# Shaping a minibinder against a Stenotrophomonas helix-turn-helix protein

The target, a helix-turn-helix domain-containing protein from Stenotrophomonas, or possibly one domain of it: MPQPKTPATVYGKRLRSARVAKGWTQAQLAERIGMVDSVSGATRVSRYETGTHDPDPATAEALAEALGLPVAYFHATSDVLAEIILVVSQLPASKQRAALERIRELSPKKKEGMTQWD

The starting minibinder, 92 residues long: SKKKDKKKIEKVLKKAKKLLEKKLKESGDPNAEKYLKAFEALQKEVKNIDDPKKIQQLIDNKLKEYKKQGFKAKIIVIFSSVQDAVEKIISQ

Folding the sequences together gives this model.
């Protein structure tokens, strides 16, 4: 069996990870977003995943909607940031606000005295 | 042949309409009638054009127009997919 091509871009890596997590083939994802031909649709999804071609804004939005993730997830350059976006996006708004407050407590902007080399 | 290409294009449009209807039924979109009317108008225009390259240009122009009108992404993807399928048919 030929090996699928490895993603060369952050977007492609995130797209493949999200699709695989859903248990969908490339053809199934293409069909889900409304592509009329499953063979050419699978090829298009493959090209997005490998970074050979970028989806236009409408396609990127449709992919994000089908996978249940915010568009921002697909552009997270670190795996940790992507996971934070994924987890937080599944929370109700009140818990998102609570998570934000907790994250702000980790911020070094509360570190006084060291911005001026005192 | 041009006649064979046109028949293939009309088949693609028929498939795309079924997908559009399914998507609109699933979402309950308040603009469903607008999108369906736009697609049916496209089918009527295509019927009157024999040249597949002119059909391709018509589809290209309609897609630009629908993006300007703010058609939802799920609808734009269907039209864009038709555009890609038509390009493939003509280039064979």
């Amino acid at each position: 069996m030929p090996q699928p091509k490895t993603p060369a871009t952050v977007y492609g890596k995130r797209l493949r990870s999200a699709r695989v997590a859903k248990g969908w083939t490339q053809a199934q994802l293409a069909e889900r977003i409304g592509m009329v031909d499953s063979v050419s649709g699978a090829t298009r999804v493959s090209r997005y995943e490998t970074g050979t071609h970028d989806p236009d804004p409408a396609t990127a939005e449709a992919l994000a909607e089908a996978l249940g993730l915010p568009v921002a997830y697909f552009h997270a350059t670190s795996d940790v940031l992507a996971e934070i976006i994924l987890v937080v996006s599944q929370l109700p708004a009140s818990k998102q606000r609570a998570a934000l407050e907790r994250i702000r407590e980790l911020s070094p902007k509360k570190k006084e005295g060291m911005t001026q080399w005192d | 042949s041009k006649k064979k290409d046109k028949k293939k294009i009309e088949k693609v449009l028929k498939k795309a309409k079924k997908l559009l209807e399914k998507k609109l039924k699933e979402s309950g979109d308040p603009n469903a009638e607008k999108y369906l009317k736009a697609f049916e108008a496209l089918q009527k225009e295509v019927k009157n054009i024999d040249d597949p390259k002119k059909i391709q240009q018509l589809i290209d122009n309609k897609l630009k127009e629908y993006k300007k009108q703010g058609f939802k992404a799920k609808i734009i993807v269907i039209f864009s997919s038709v555009q890609d399928a038509v390009e493939k048919i003509i280039s064979q």

The target site comprises E31, R32, I33, R44, A58, T59, E61, A62 and E65 in helices, and a loop of G34, M35, V36 and D37. All structures and binding outcomes here are computed predictions, and none has been measured. Each variant is made from, and compared with, the best design so far.

## The binder's helix 4

The starting design has no reliable placement on the target, so its residues have no contacts to report. What do two tyrosines in helix 4, A73Y+S80Y, do for it?

Result: Computed binding goes down, and the binder's position stays uncertain.

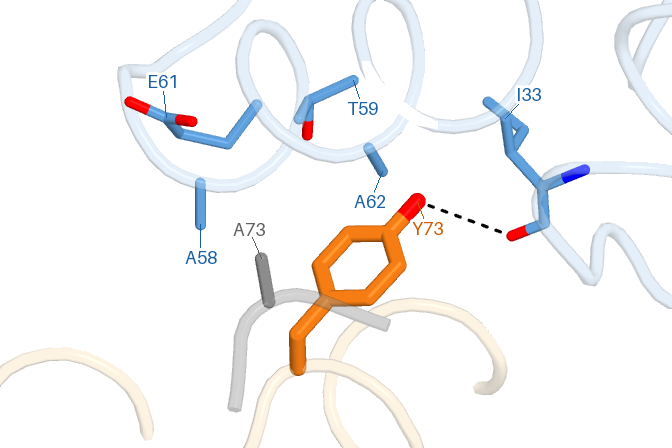
A73Y near target I33, A58, T59, E61 and A62, with the old side chain in gray, the new one in orange and target residues in blue. Dashes in these pictures mark polar contacts in a single prediction; the text goes by what most predictions agree on, which may be fewer bonds.

How does another aromatic pair in that helix, S80Y+V82W, fare?

Result: The pair is computed to be unfavorable. The added bulk yields no dependable interface.

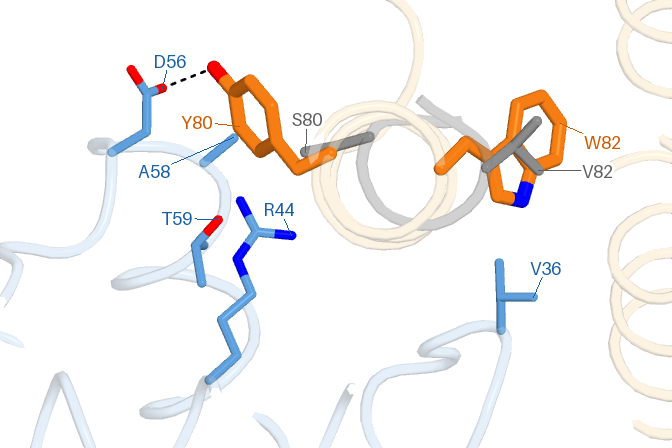
S80Y+V82W with target V36, R44, D56, A58 and T59.

What happens when A73Y alone replaces a methyl group with a large ring?

Result: Computed binding drops. Tyrosine 73 is thus a liability by itself, though the model is too unsettled to show why.

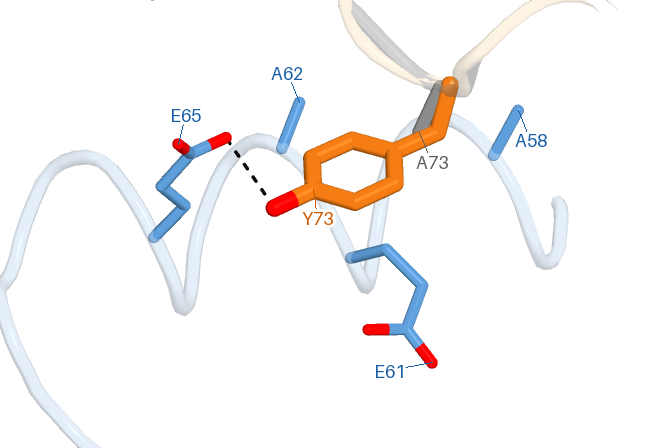
A73Y with target A58, E61, A62 and E65.

V77L+A85V modestly enlarges two nonpolar residues in helix 4. Which way does the prediction move?

Result: Computed binding goes down, with no trustworthy contacts to explain it.

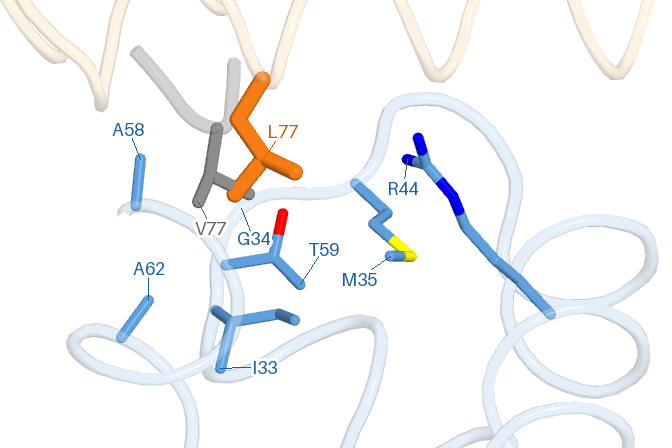
V77L with target I33, G34, M35, R44, A58, T59 and A62.

## Binder helices 1 and 4

L19E+A73M+V77Y puts an acid in helix 1 and two larger side chains in helix 4. What follows?

Result: The combination is computed to be unfavorable. Placement remains doubtful, and no single mutation can be blamed.

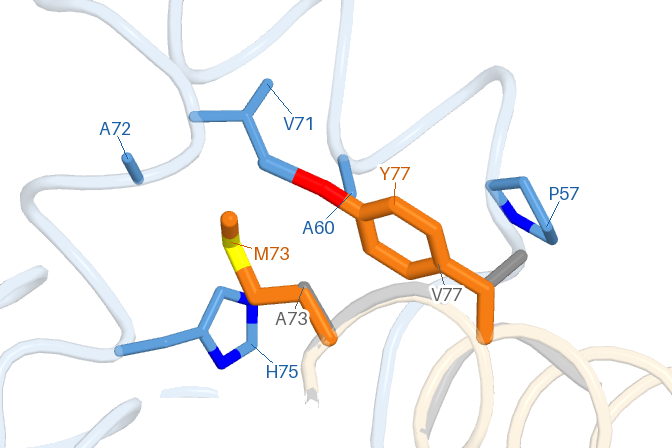
V77Y and A73M with target P57, A60, V71, A72 and H75, the old binder laid onto the new pose.

What about L19H+K74E, which makes position 19 more polar and reverses the charge at 74?

Result: Down goes computed binding, again without a well-defined complex.

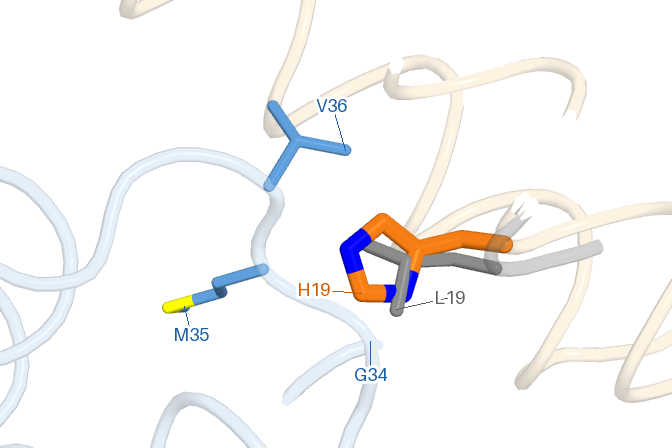
L19H with target G34, M35 and V36.

V77W+I78H+D84T adds two rings to helix 4 and removes an acid. How does it compare?

Result: Computed binding falls. The model cannot place this variant reliably, so the cause is unclear.

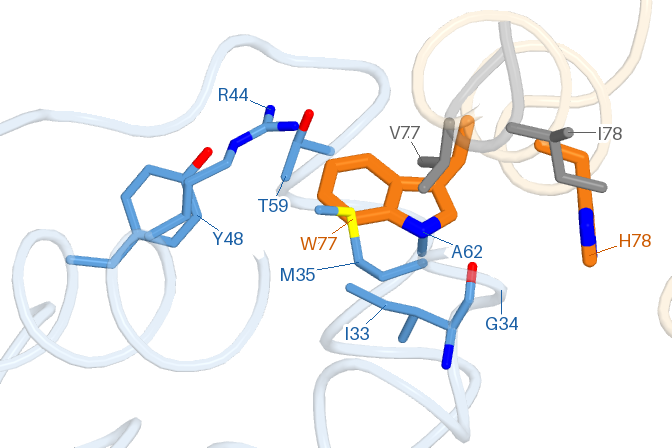
V77W and I78H with target I33, G34, M35, R44, Y48, T59 and A62.

K74Q exchanges a positive charge in helix 4 for a neutral amide. What does that do?

Result: Computed binding goes up, and K74Q is carried forward. The binder now has a defined position, with Q74 lying against target A62 and E65 and hydrogen bonding to E65. Lysine might have paired with that glutamate, so charge attraction does not explain the gain. A shorter, uncharged side chain may simply fit better.

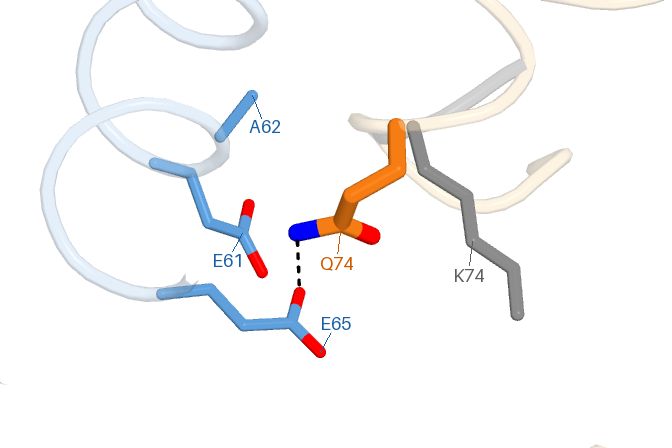
K74Q with target E61, A62 and E65.

Binder V77 rests against target I33, A58 and T59. What does V77W make of this spot?

Result: Computed binding goes down sharply, and the defined placement is lost. The space probably suits valine and cannot take an indole ring, which agrees with the earlier declines when leucine, tyrosine or tryptophan came here alongside other mutations.

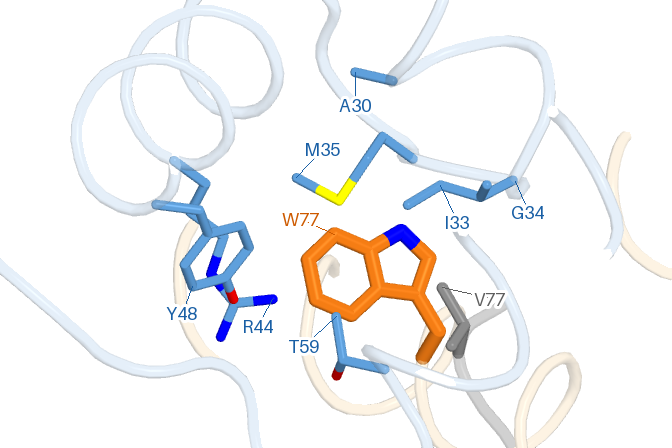
V77W with target A30, I33, G34, M35, R44, Y48 and T59.

Binder S81 touches target M35 and V36 and hydrogen bonds to the V36 backbone. What is the effect of S81T, which keeps the hydroxyl and adds a methyl?

Result: The mutation is computed to be strongly unfavorable, and the binder's position becomes uncertain. Serine likely sits too close to the loop to leave room for a branch.

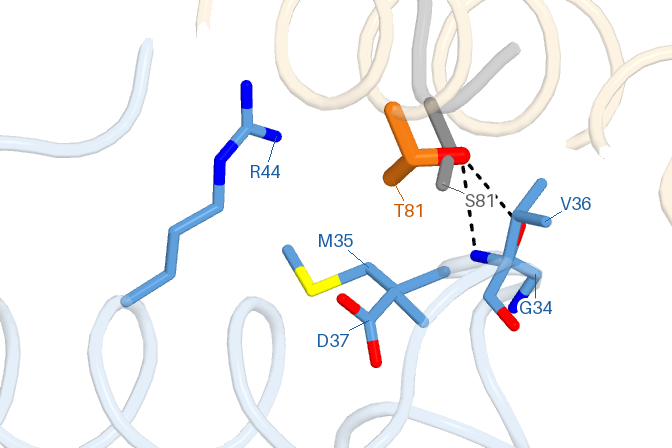
S81T with target G34, M35, V36, D37 and R44.

## Around target V36 and R44

Binder D84 forms a salt bridge with target R44, while A85 only grazes V36. Where does D84R+A85L lead?

Result: Computed binding rises greatly, and both mutations are kept. L85 lies against target V36 and D37, while R84 contacts R44 despite their like charges. Binder A16, K23 and V77 gain contacts with V36, R32 and G34, respectively. Binder K15 loses its hydrogen bond to the V36 backbone, and Q74 loses its bond and close contact with E65. Leucine plausibly covers the loop better than alanine, but the two mutations' shares cannot be separated.

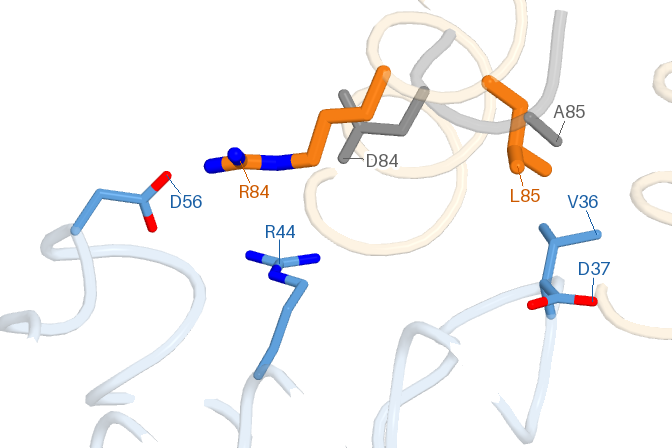
D84R+A85L with target V36, D37, R44 and D56.

Binder Q74 now just brushes target R32, I33, A62 and E65, and R84 lies against R44. What if Q74K+R84D restores both original residues?

Result: The reversal is computed to be unfavorable. D84 regains the salt bridge with R44, but K74 holds no consistent contact and binder K23 loses touch with R32. The restored ion pair evidently does not offset the other effects, although either mutation could be responsible.

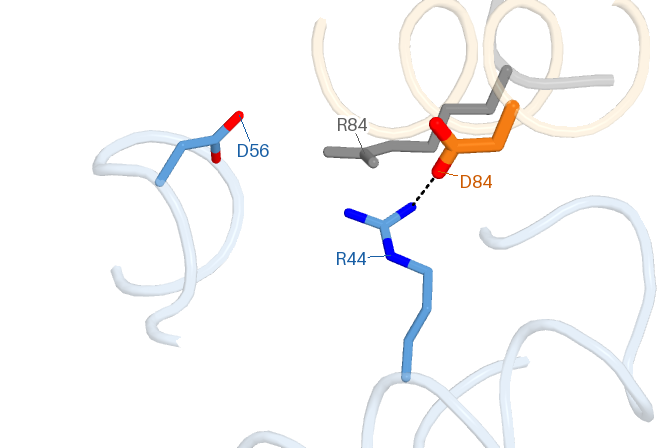
R84D with target R44 and D56.

## From target E31 along the loop

Binder K22 pairs with target E31, K23 touches R32 and hydrogen bonds to its backbone, and V82 skims V36. How does K22R+K23P+V82R fare?

Result: Computed binding plunges, leaving no reliable placement. Proline tends to disrupt helices, making K23P a natural suspect, but it is not tested alone.

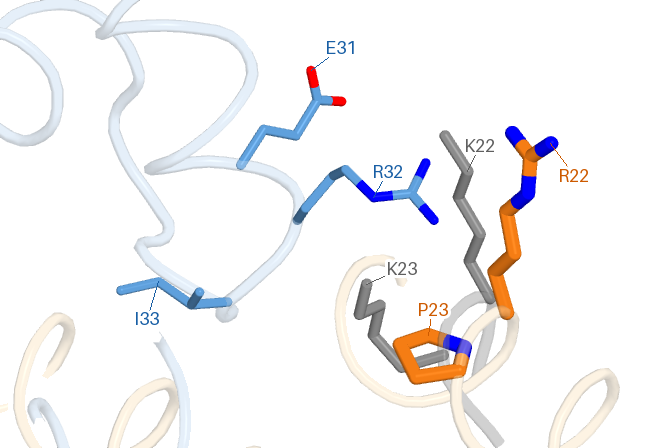
K23P and K22R with target E31, R32 and I33, the variant laid onto the earlier design's pose.

Again binder K22 pairs with target E31, while Q74 has only glancing contacts and I78 rests on G34. What comes of K22R+Q74T+I78V?

Result: The trio is computed to be favorable and joins the best design so far. R22 keeps the salt bridge, V78 still meets G34, and T74 lightly touches R32, I33, G34, A62 and E65. The contacts change too little to explain the gain, though smaller side chains may let helix 4 sit more snugly.

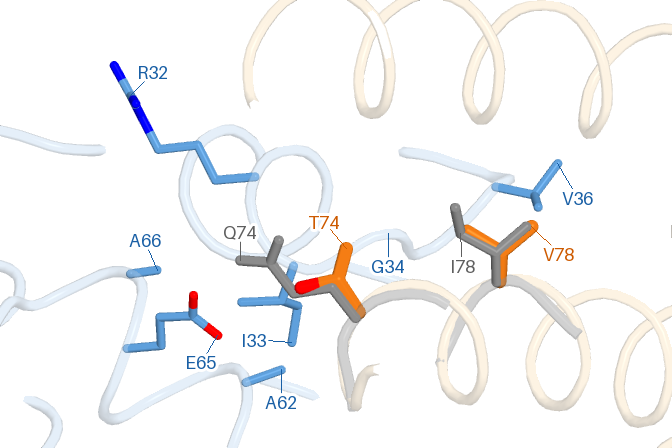
Q74T and I78V with target R32, I33, G34, V36, A62, E65 and A66.

Binder E33, in helix 2, has no lasting target contact, and T74 makes only light ones. R84 lies against target R44 and, in this model, also pairs with D56. What does E33K+T74R+R84D do?

Result: Computed binding goes down steeply, even though R74 forms a salt bridge with E65 and D84 forms one with R44. K33 makes no stable contact. A long, charged residue at 74 may fit poorly, or losing R84 may be costly; both ideas also fit Q74K+R84D.

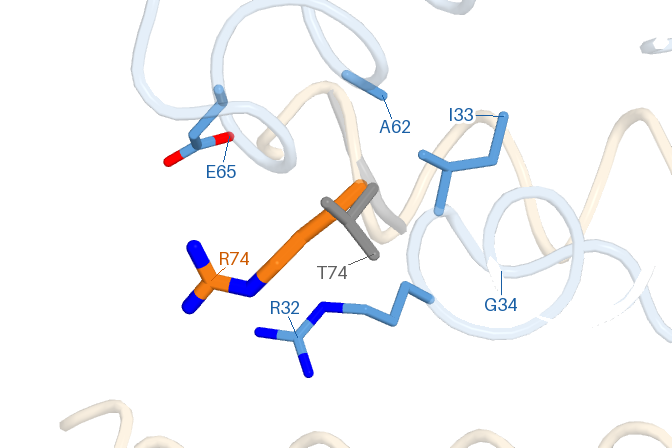
T74R with target R32, I33, G34, A62 and E65.

Binder R22 pairs with target E31, and L85 covers V36 and D37. What happens with the nonpolar replacements R22M+L85F?

Result: This pair is computed to be highly unfavorable. M22 has no persistent contact, and F85 merely grazes D37. Binder A16 and A73 lose their contacts with V36 and A62, while K15 gains a hydrogen bond to the V36 backbone and K88 a salt bridge with D37. The lost E31 pairing and a poorly fitting ring could both contribute.

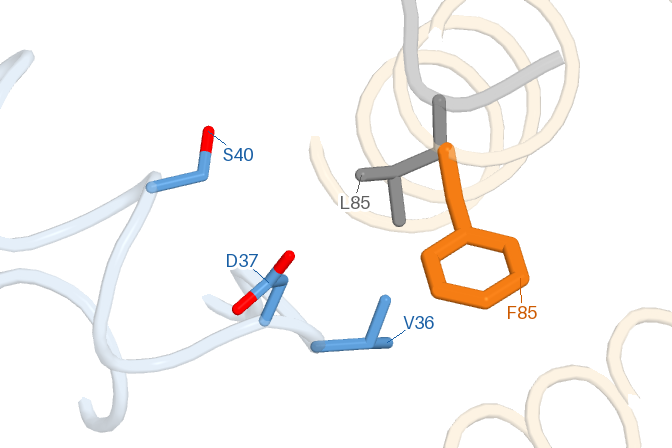
L85F with target V36, D37 and S40.

Binder K23 now hydrogen bonds to the backbone of target R32 and touches G34. How does K23L, which removes the amino group, compare?

Result: Computed binding goes up, and L23 is retained. It settles against R32, and binder T74 gains firmer contact with I33. Leucine probably suits the nonpolar stem of the arginine, while removing a positive charge from its vicinity.

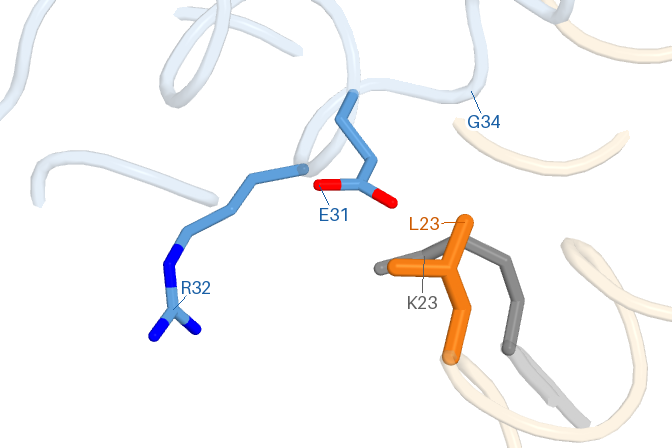
K23L with target E31, R32 and G34.

With binder L23 resting on target R32, what does the larger L23F do?

Result: Computed binding declines, so leucine stays. F23 makes only faint contact with R32, suggesting that shape matters here as well as nonpolar character.

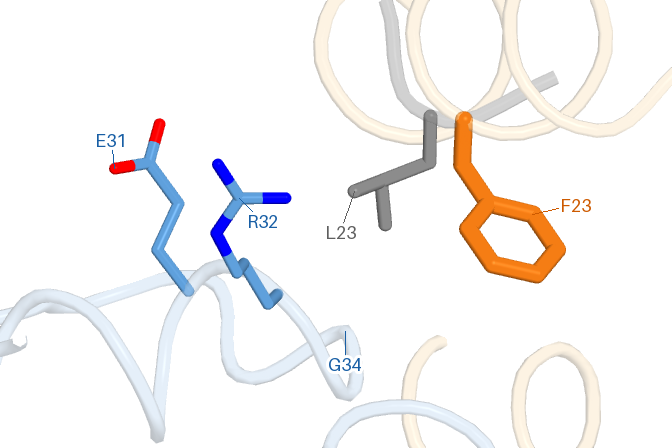
L23F with target E31, R32 and G34.

## The whole interface

The best design overall carries K22R+K23L+K74T+I78V+D84R+A85L. Its computed binding is far above the start's, and its interface is predicted with confidence.

Its sequence: SKKKDKKKIEKVLKKAKKLLERLLKESGDPNAEKYLKAFEALQKEVKNIDDPKKIQQLIDNKLKEYKKQGFKATIIVVFSSVQRLVEKIISQ

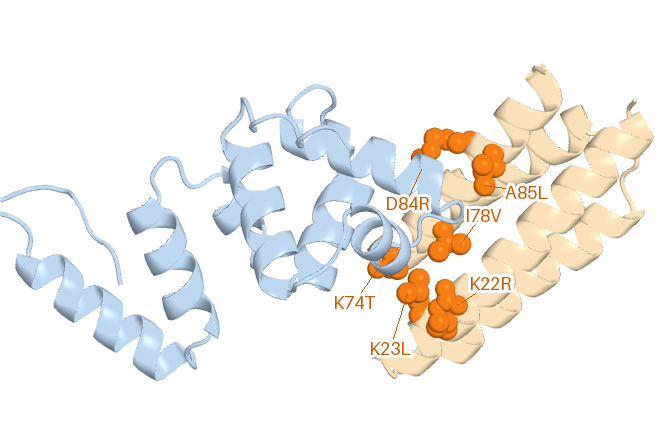
The final complex, with the target pale blue, the binder pale orange and side chains that differ from the start as orange spheres.

What does this target want from a binder? The predictions favor two helices closely covering its G34–D37 loop and the neighboring helical surface.

On binder helix 4, they favor compact side chains. A73 meets target A58, E61 and A62, and I76 meets A58. Neutral T74 touches I33, V77 fits against I33, G34 and T59, and V78 rests on G34. S81 supplies a small hydroxyl for the V36 backbone. Further along, the favored combination is R84 against R44 and leucine at 85 over V36 and D37.

On binder helix 1, K15, A16 and L19 gather around target V36, with L19 also reaching E31 and G34. The predictions favor a positive residue at 22 to pair with E31, and leucine at 23 against R32.

They disfavor tyrosine at 73, tryptophan at 77, threonine at 81 and phenylalanine at 23, each tested alone. Proline at 23, phenylalanine at 85 and charge at 74 are also suspect, on evidence mostly from combinations. Added salt bridges do not guarantee better computed binding here, where close fit appears to count for more.